Researcher: The target is Death-on-curing protein: MPFILIRDGVIEALQAEMATQHACSPSGDMGTERGLRERSLMKLMHARVKALNESKATDLASLAACYGYALAHDQLFFDANLPTALTTIELLLSLNGYALSADDTTCFLGLLVVANGELSAENFASWIRKHIVPRPLSLPERREGRINERQAL

The starting design is a 93-residue minibinder: RDLPDLVSPEDVAAFAVLFEASRPELSAEASEEEDEEELRELLESRLEFVREHASPELVEAIEERVDAERGDPEAALATLLVGLFLLIRAAQR

How does it sit?

Modeller: The binder's fifth helix lays Ala78, Val82, Phe85 and Leu86 against a largely hydrophobic patch that includes target Val10, Leu14, Met18 and Leu91. Nearby, binder Arg89 and Arg93 pair with target Glu90 and Asp104, while binder Leu26 and Ala28 form backbone hydrogen bonds with target Arg7 and Leu5. All structures and binding effects here are computed predictions, not measurements. Each variant is compared with the reference, the best design so far.

Researcher: Take Ala78Ser/Val82Leu/Arg89Asn. The old residues contact target Val10, Ala13 and Leu14, and Thr87, Glu90 and Asp104, respectively. Does this variant hold on as well?

Modeller: No, it is predicted to hold on far less well. The pose shifts: Ser78 only grazes target Val10, Leu82 reaches it, and Asn89 offers a hydrogen bond to target Glu90 in place of the salt bridges. Lost charge pairing and disturbed packing could both contribute.

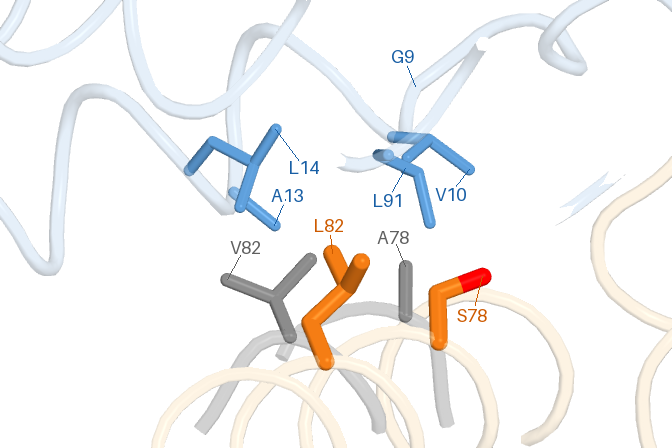
Val82Leu and Ala78Ser near target Val10, Ala13 and Leu14, with old side chains gray, new ones orange and target residues blue. Throughout, dashed lines are the polar contacts of just the one model drawn; the discussion ignores those that don't recur across predictions.

Researcher: Arg65, in the fourth helix, packs against target Glu17 and forms a salt bridge with it. Is Arg65Lys deleterious?

Modeller: No, it is predicted to be advantageous, and becomes the reference. Lysine keeps the salt bridge without the packing. Its slimmer tip may fit more easily, though the contacts don't establish that.

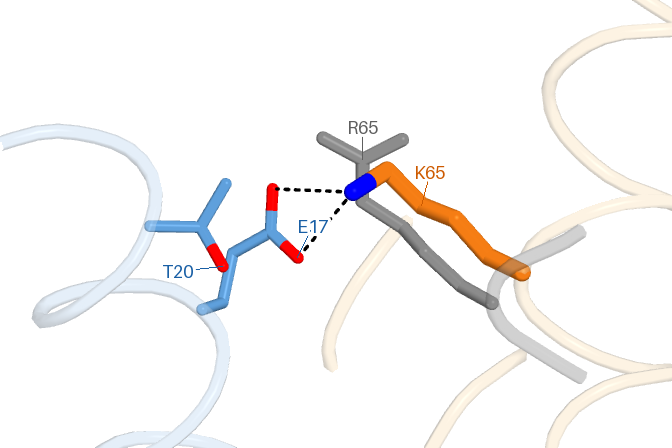
Arg65Lys beside target Glu17 and Thr20.

Researcher: Phe85 rests against target Glu90 and Leu91. How does Phe85Ile fare?

Modeller: Far worse in the prediction, which finds no reliable binding position. A shorter, branched side chain probably cannot replace the ring's broad surface.

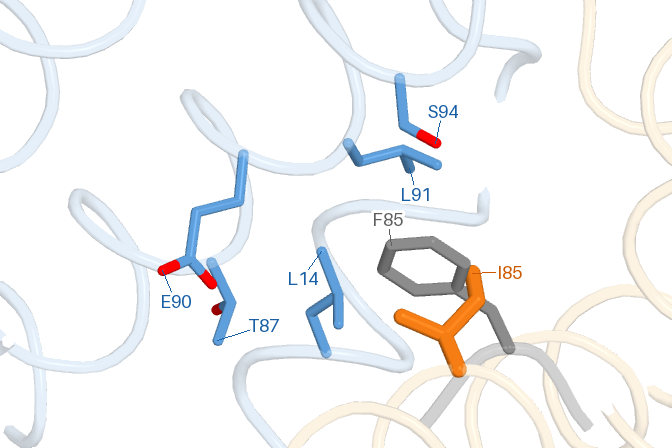
Phe85Ile near target Glu90, Leu91 and Ser94.

Researcher: Ser27, in a loop, brushes target Ile4, Leu5 and Arg7. Does Ser27Asp improve recognition?

Modeller: No, predicted recognition is about the same, so serine stays. Aspartate settles against target Ile4 but gains no salt bridge with Arg7.

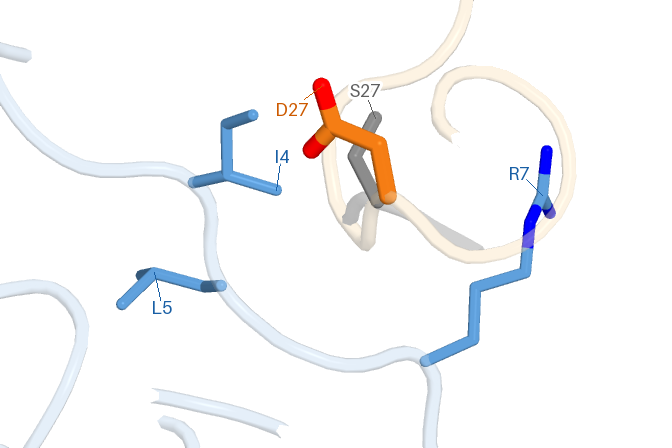
Ser27Asp beside target Ile4, Leu5 and Arg7.

Researcher: Arg89 lies against target Thr87 and bridges Glu90 and Asp104. Does Arg89Ser alone hold on as well as the reference?

Modeller: No, its predicted grip is weaker. Serine makes no lasting contact, although binder Phe85 now reaches target Ser94. Short and uncharged, serine presumably leaves the acidic pair less well matched.

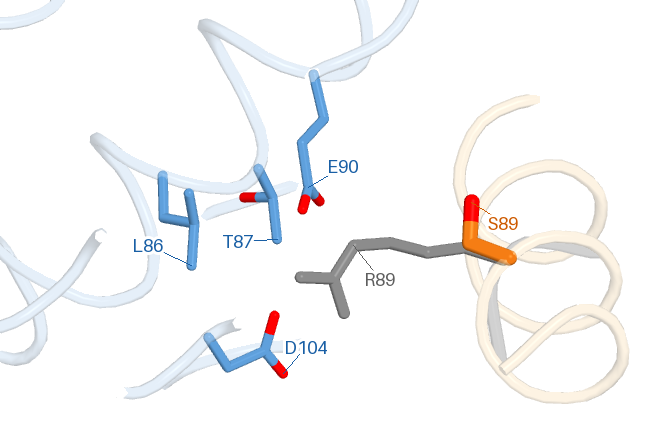
Arg89Ser near target Thr87, Glu90 and Asp104.

Researcher: Ser31, in the second helix, leans on target Arg7. Is Ser31Thr harmful?

Modeller: No, it is predicted to be neutral, and is not kept. Threonine has no consistent target contact, suggesting that the serine's contributes little.

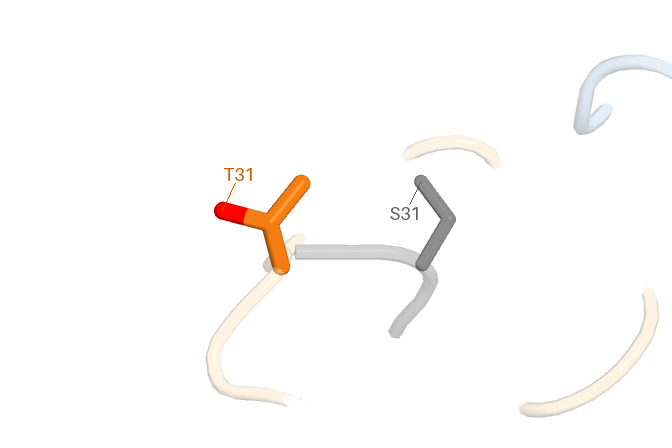
Ser31Thr, with the old binder overlaid on the new pose and no target residue close enough to draw.

Researcher: Val82 sits against target Ala13 and Leu14. How does Val82Phe compare?

Modeller: It is predicted to fare far worse, with no dependable placement on the target. The ring is probably too bulky for this spot against the target helix. The earlier leucine fits that reading, though it came with other mutations.

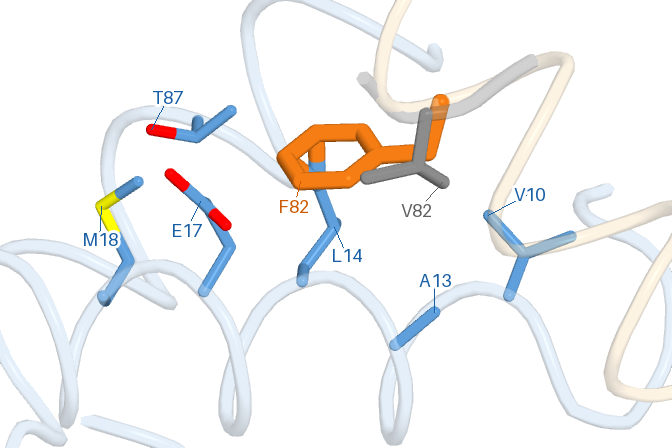
Val82Phe near target Val10, Ala13, Leu14 and Glu17.

Researcher: Back to Ser27 and its light touch on target Ile4, Leu5 and Arg7. Does Ser27Val improve recognition?

Modeller: No, predicted recognition worsens sharply. Valine meets target Ile4 just as aspartate does, so the contacts don't explain the difference. Its branching might strain the loop between the hydrogen-bonded binder residues 26 and 28.

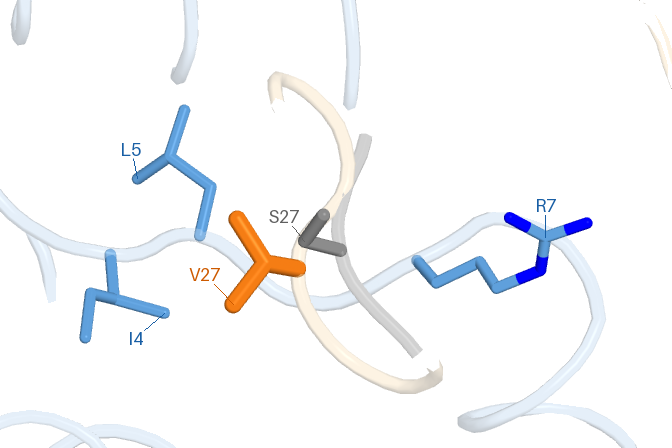
Ser27Val beside target Ile4, Leu5 and Arg7.

Researcher: Ser27Gln/Lys65Arg/Arg89Tyr changes that same serine, the lysine paired with target Glu17, and the arginine bridging target Glu90 and Asp104. Does the variant keep its hold?

Modeller: No, the computed hold is much weaker. Gln27 contacts target Ile4, Arg65 regains its packing on Glu17, and Tyr89 only skims Glu90. The lost salt bridges and the return to Arg65 are both plausible costs, but their shares can't be separated.

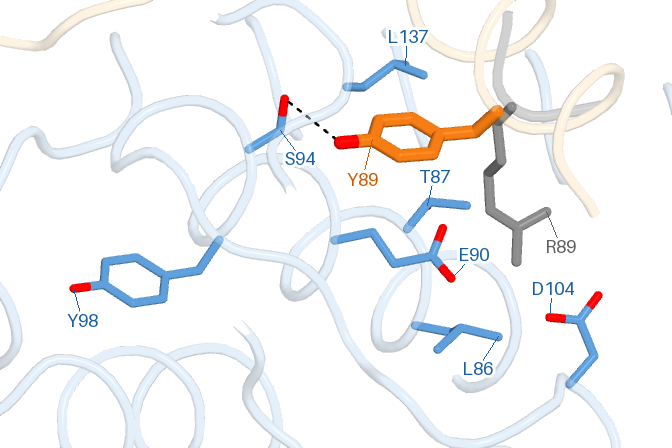
Arg89Tyr near target Thr87, Glu90 and Asp104.

Researcher: Arg89Lys keeps the positive charge facing target Thr87, Glu90 and Asp104. Is it deleterious?

Modeller: Yes, predicted binding suffers. Lysine retains target Glu90 but loses Asp104 and Thr87. Charge alone seems insufficient: arginine's longer reach and broad guanidinium group probably let it engage both acids.

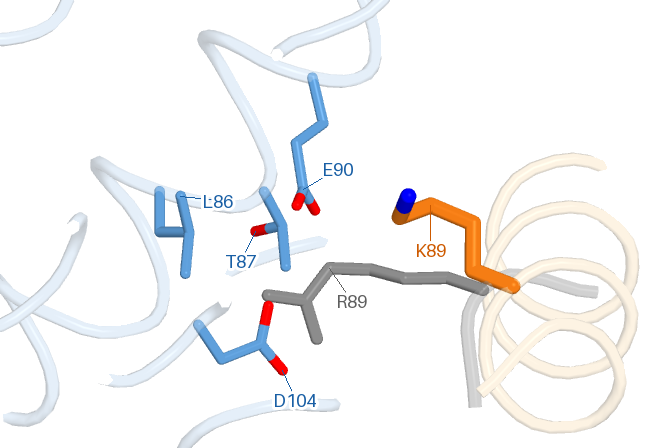
Arg89Lys near target Thr87, Glu90 and Asp104.

Researcher: In the reference, Glu25 of the first helix makes only slight contact with target Arg7. How does Glu25Gln fare?

Modeller: About equally in the prediction, so glutamate stays. Glutamine grazes target Arg7 and Val10, and binder Pro24 gains a backbone hydrogen bond to Arg7. The negative charge appears dispensable.

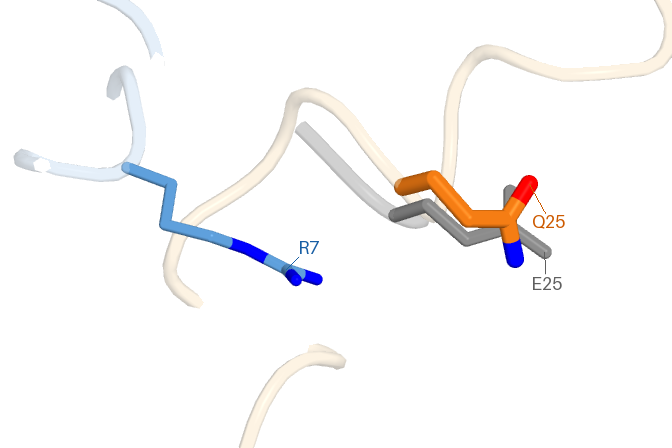
Glu25Gln beside target Arg7.

Researcher: Now Ala21Glu/Glu25Leu/Leu26Phe. Ala21 has no regular contact, Glu25 brushes target Arg7, and Leu26 hydrogen-bonds to Arg7 while packing against target Val10 and Leu95. Is recognition improved?

Modeller: No, it is predicted to worsen. Glu21 stays unengaged, Leu25 makes a backbone hydrogen bond to target Arg7, and Phe26 keeps the old contacts and adds target Leu91. Binder Val82 also reaches target Val10. These gains don't account for the decline, and no single mutation can be blamed.

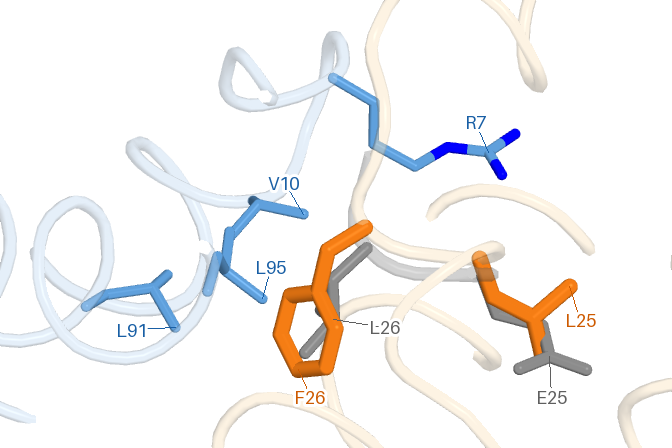
Leu26Phe and Glu25Leu near target Arg7, Val10, Leu91 and Leu95.

Researcher: Binder Leu86 nestles among target Leu14, Glu17, Met18 and Thr87. Does Leu86Met hold on as well?

Modeller: No, it is expected to hold less well. Methionine keeps target Met18 and Thr87 but loses Leu14 and Glu17. Leucine's forked end probably fills this space better than a flexible, unbranched chain.

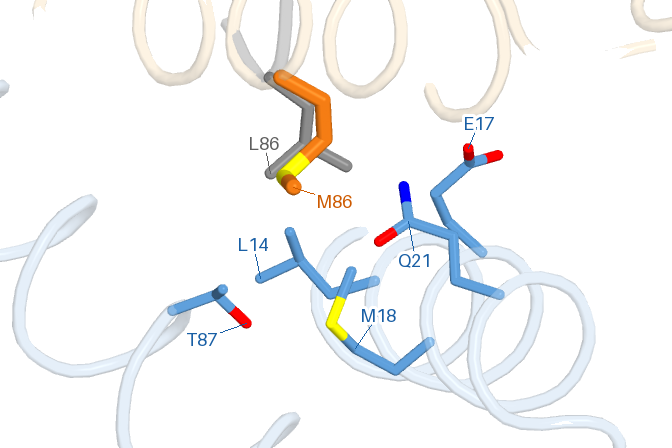
Leu86Met among target Leu14, Glu17, Met18 and Thr87.

Researcher: Consider Phe19Leu/Leu39Phe/Ser45Arg. Phe19 contacts target Leu91, Leu39 grazes target Arg7, and Ser45 has no stable partner. Is the combination deleterious?

Modeller: No, it is predicted to help, and becomes the reference. Leu19 loses its contact, Phe39 still only grazes target Arg7, and Arg45, in the third helix, packs against target Leu153. Binder Val17 and Phe49 gain target Leu139 and Ala152, respectively, and binder Arg23 no longer sits near the like-charged target Arg135. Better packing at the target's C-terminal end and less repulsion may explain the gain, which belongs to the mutations as a set.

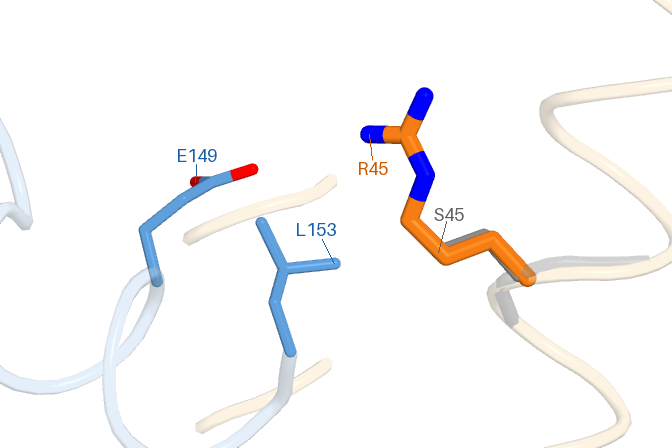
Ser45Arg near target Glu149 and Leu153, with the old binder overlaid on the new pose.

Researcher: In this reference, Ser27 still brushes target Ile4, Leu5 and Arg7. How does Ser27Asp fare here?

Modeller: About equally again by prediction, and it is not adopted. Aspartate rests on target Ile4, while the new contacts with target Leu139 and Ala152 disappear, so those may contribute little.

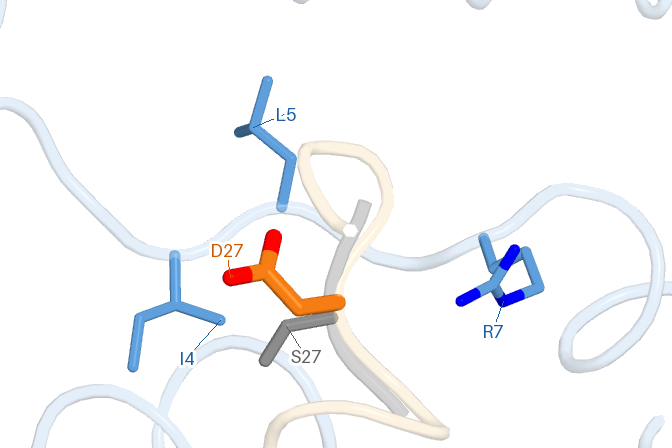
Ser27Asp near target Ile4, Leu5 and Arg7.

Researcher: Arg46, in the third helix, has no persistent target contact. Does Arg46Tyr improve recognition?

Modeller: No, predicted recognition is far worse. Tyrosine just reaches target Arg150, the Leu139 and Ala152 contacts vanish, and binder Arg23 is again near target Arg135. Ser27Asp loses the same packing without a clear cost, so renewed repulsion or a change within the binder seems likelier, though neither is established.

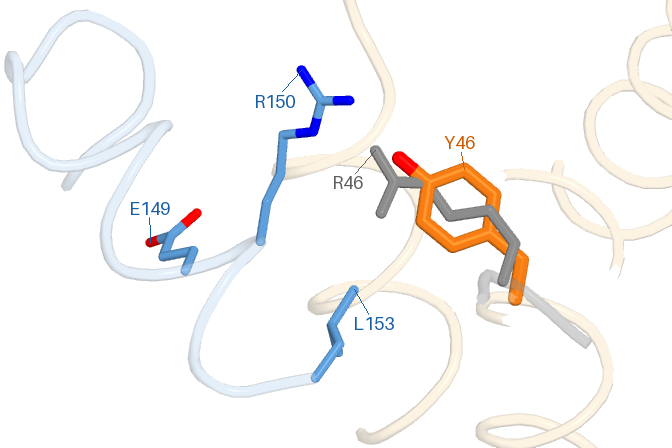
Arg46Tyr near target Glu149, Arg150 and Leu153.

Researcher: Which design is best overall?

Modeller: The one carrying Phe19Leu/Leu39Phe/Ser45Arg/Arg65Lys, which has a confidently modelled interface and is predicted to bind better than the start: RDLPDLVSPEDVAAFAVLLEASRPELSAEASEEEDEEEFRELLERRLEFVREHASPELVEAIEEKVDAERGDPEAALATLLVGLFLLIRAAQR

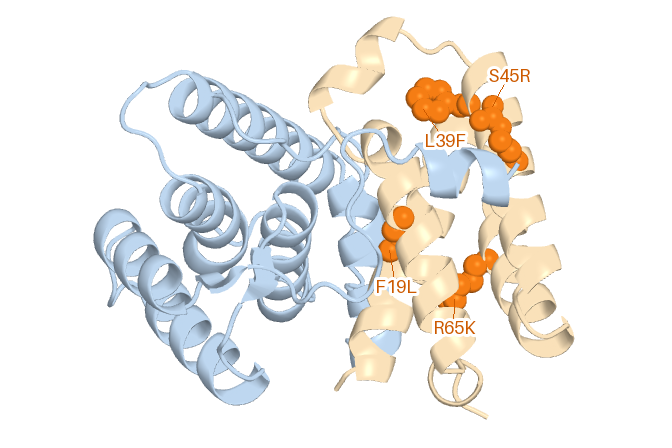
The final complex, with the target pale blue, the binder pale orange and side chains that differ from the start as orange spheres.

Researcher: What does this target want from a binder?

Modeller: The predictions favor a closely fitted fifth helix: compact Val82 against target Ala13 and Leu14, aromatic Phe85 against target Glu90 and Leu91, and branched Leu86 among target Leu14, Glu17, Met18 and Thr87. They prefer arginine at binder position 89, spanning target Glu90 and Asp104, but lysine at 65, facing target Glu17.

The best design also keeps Arg93 on that acidic pair, Glu74 on target Arg7, and the backbone hydrogen bonds from binder positions 26 and 28, though none is tested in isolation. Leu19, Phe39 and Arg45 are favored together. Binder positions 25, 27 and 31 tolerate the similar polar side chains tried singly. The predictions argue against a bulky ring at 82, isoleucine at 85, methionine at 86, valine at 27, tyrosine at 46, and giving up arginine at 89.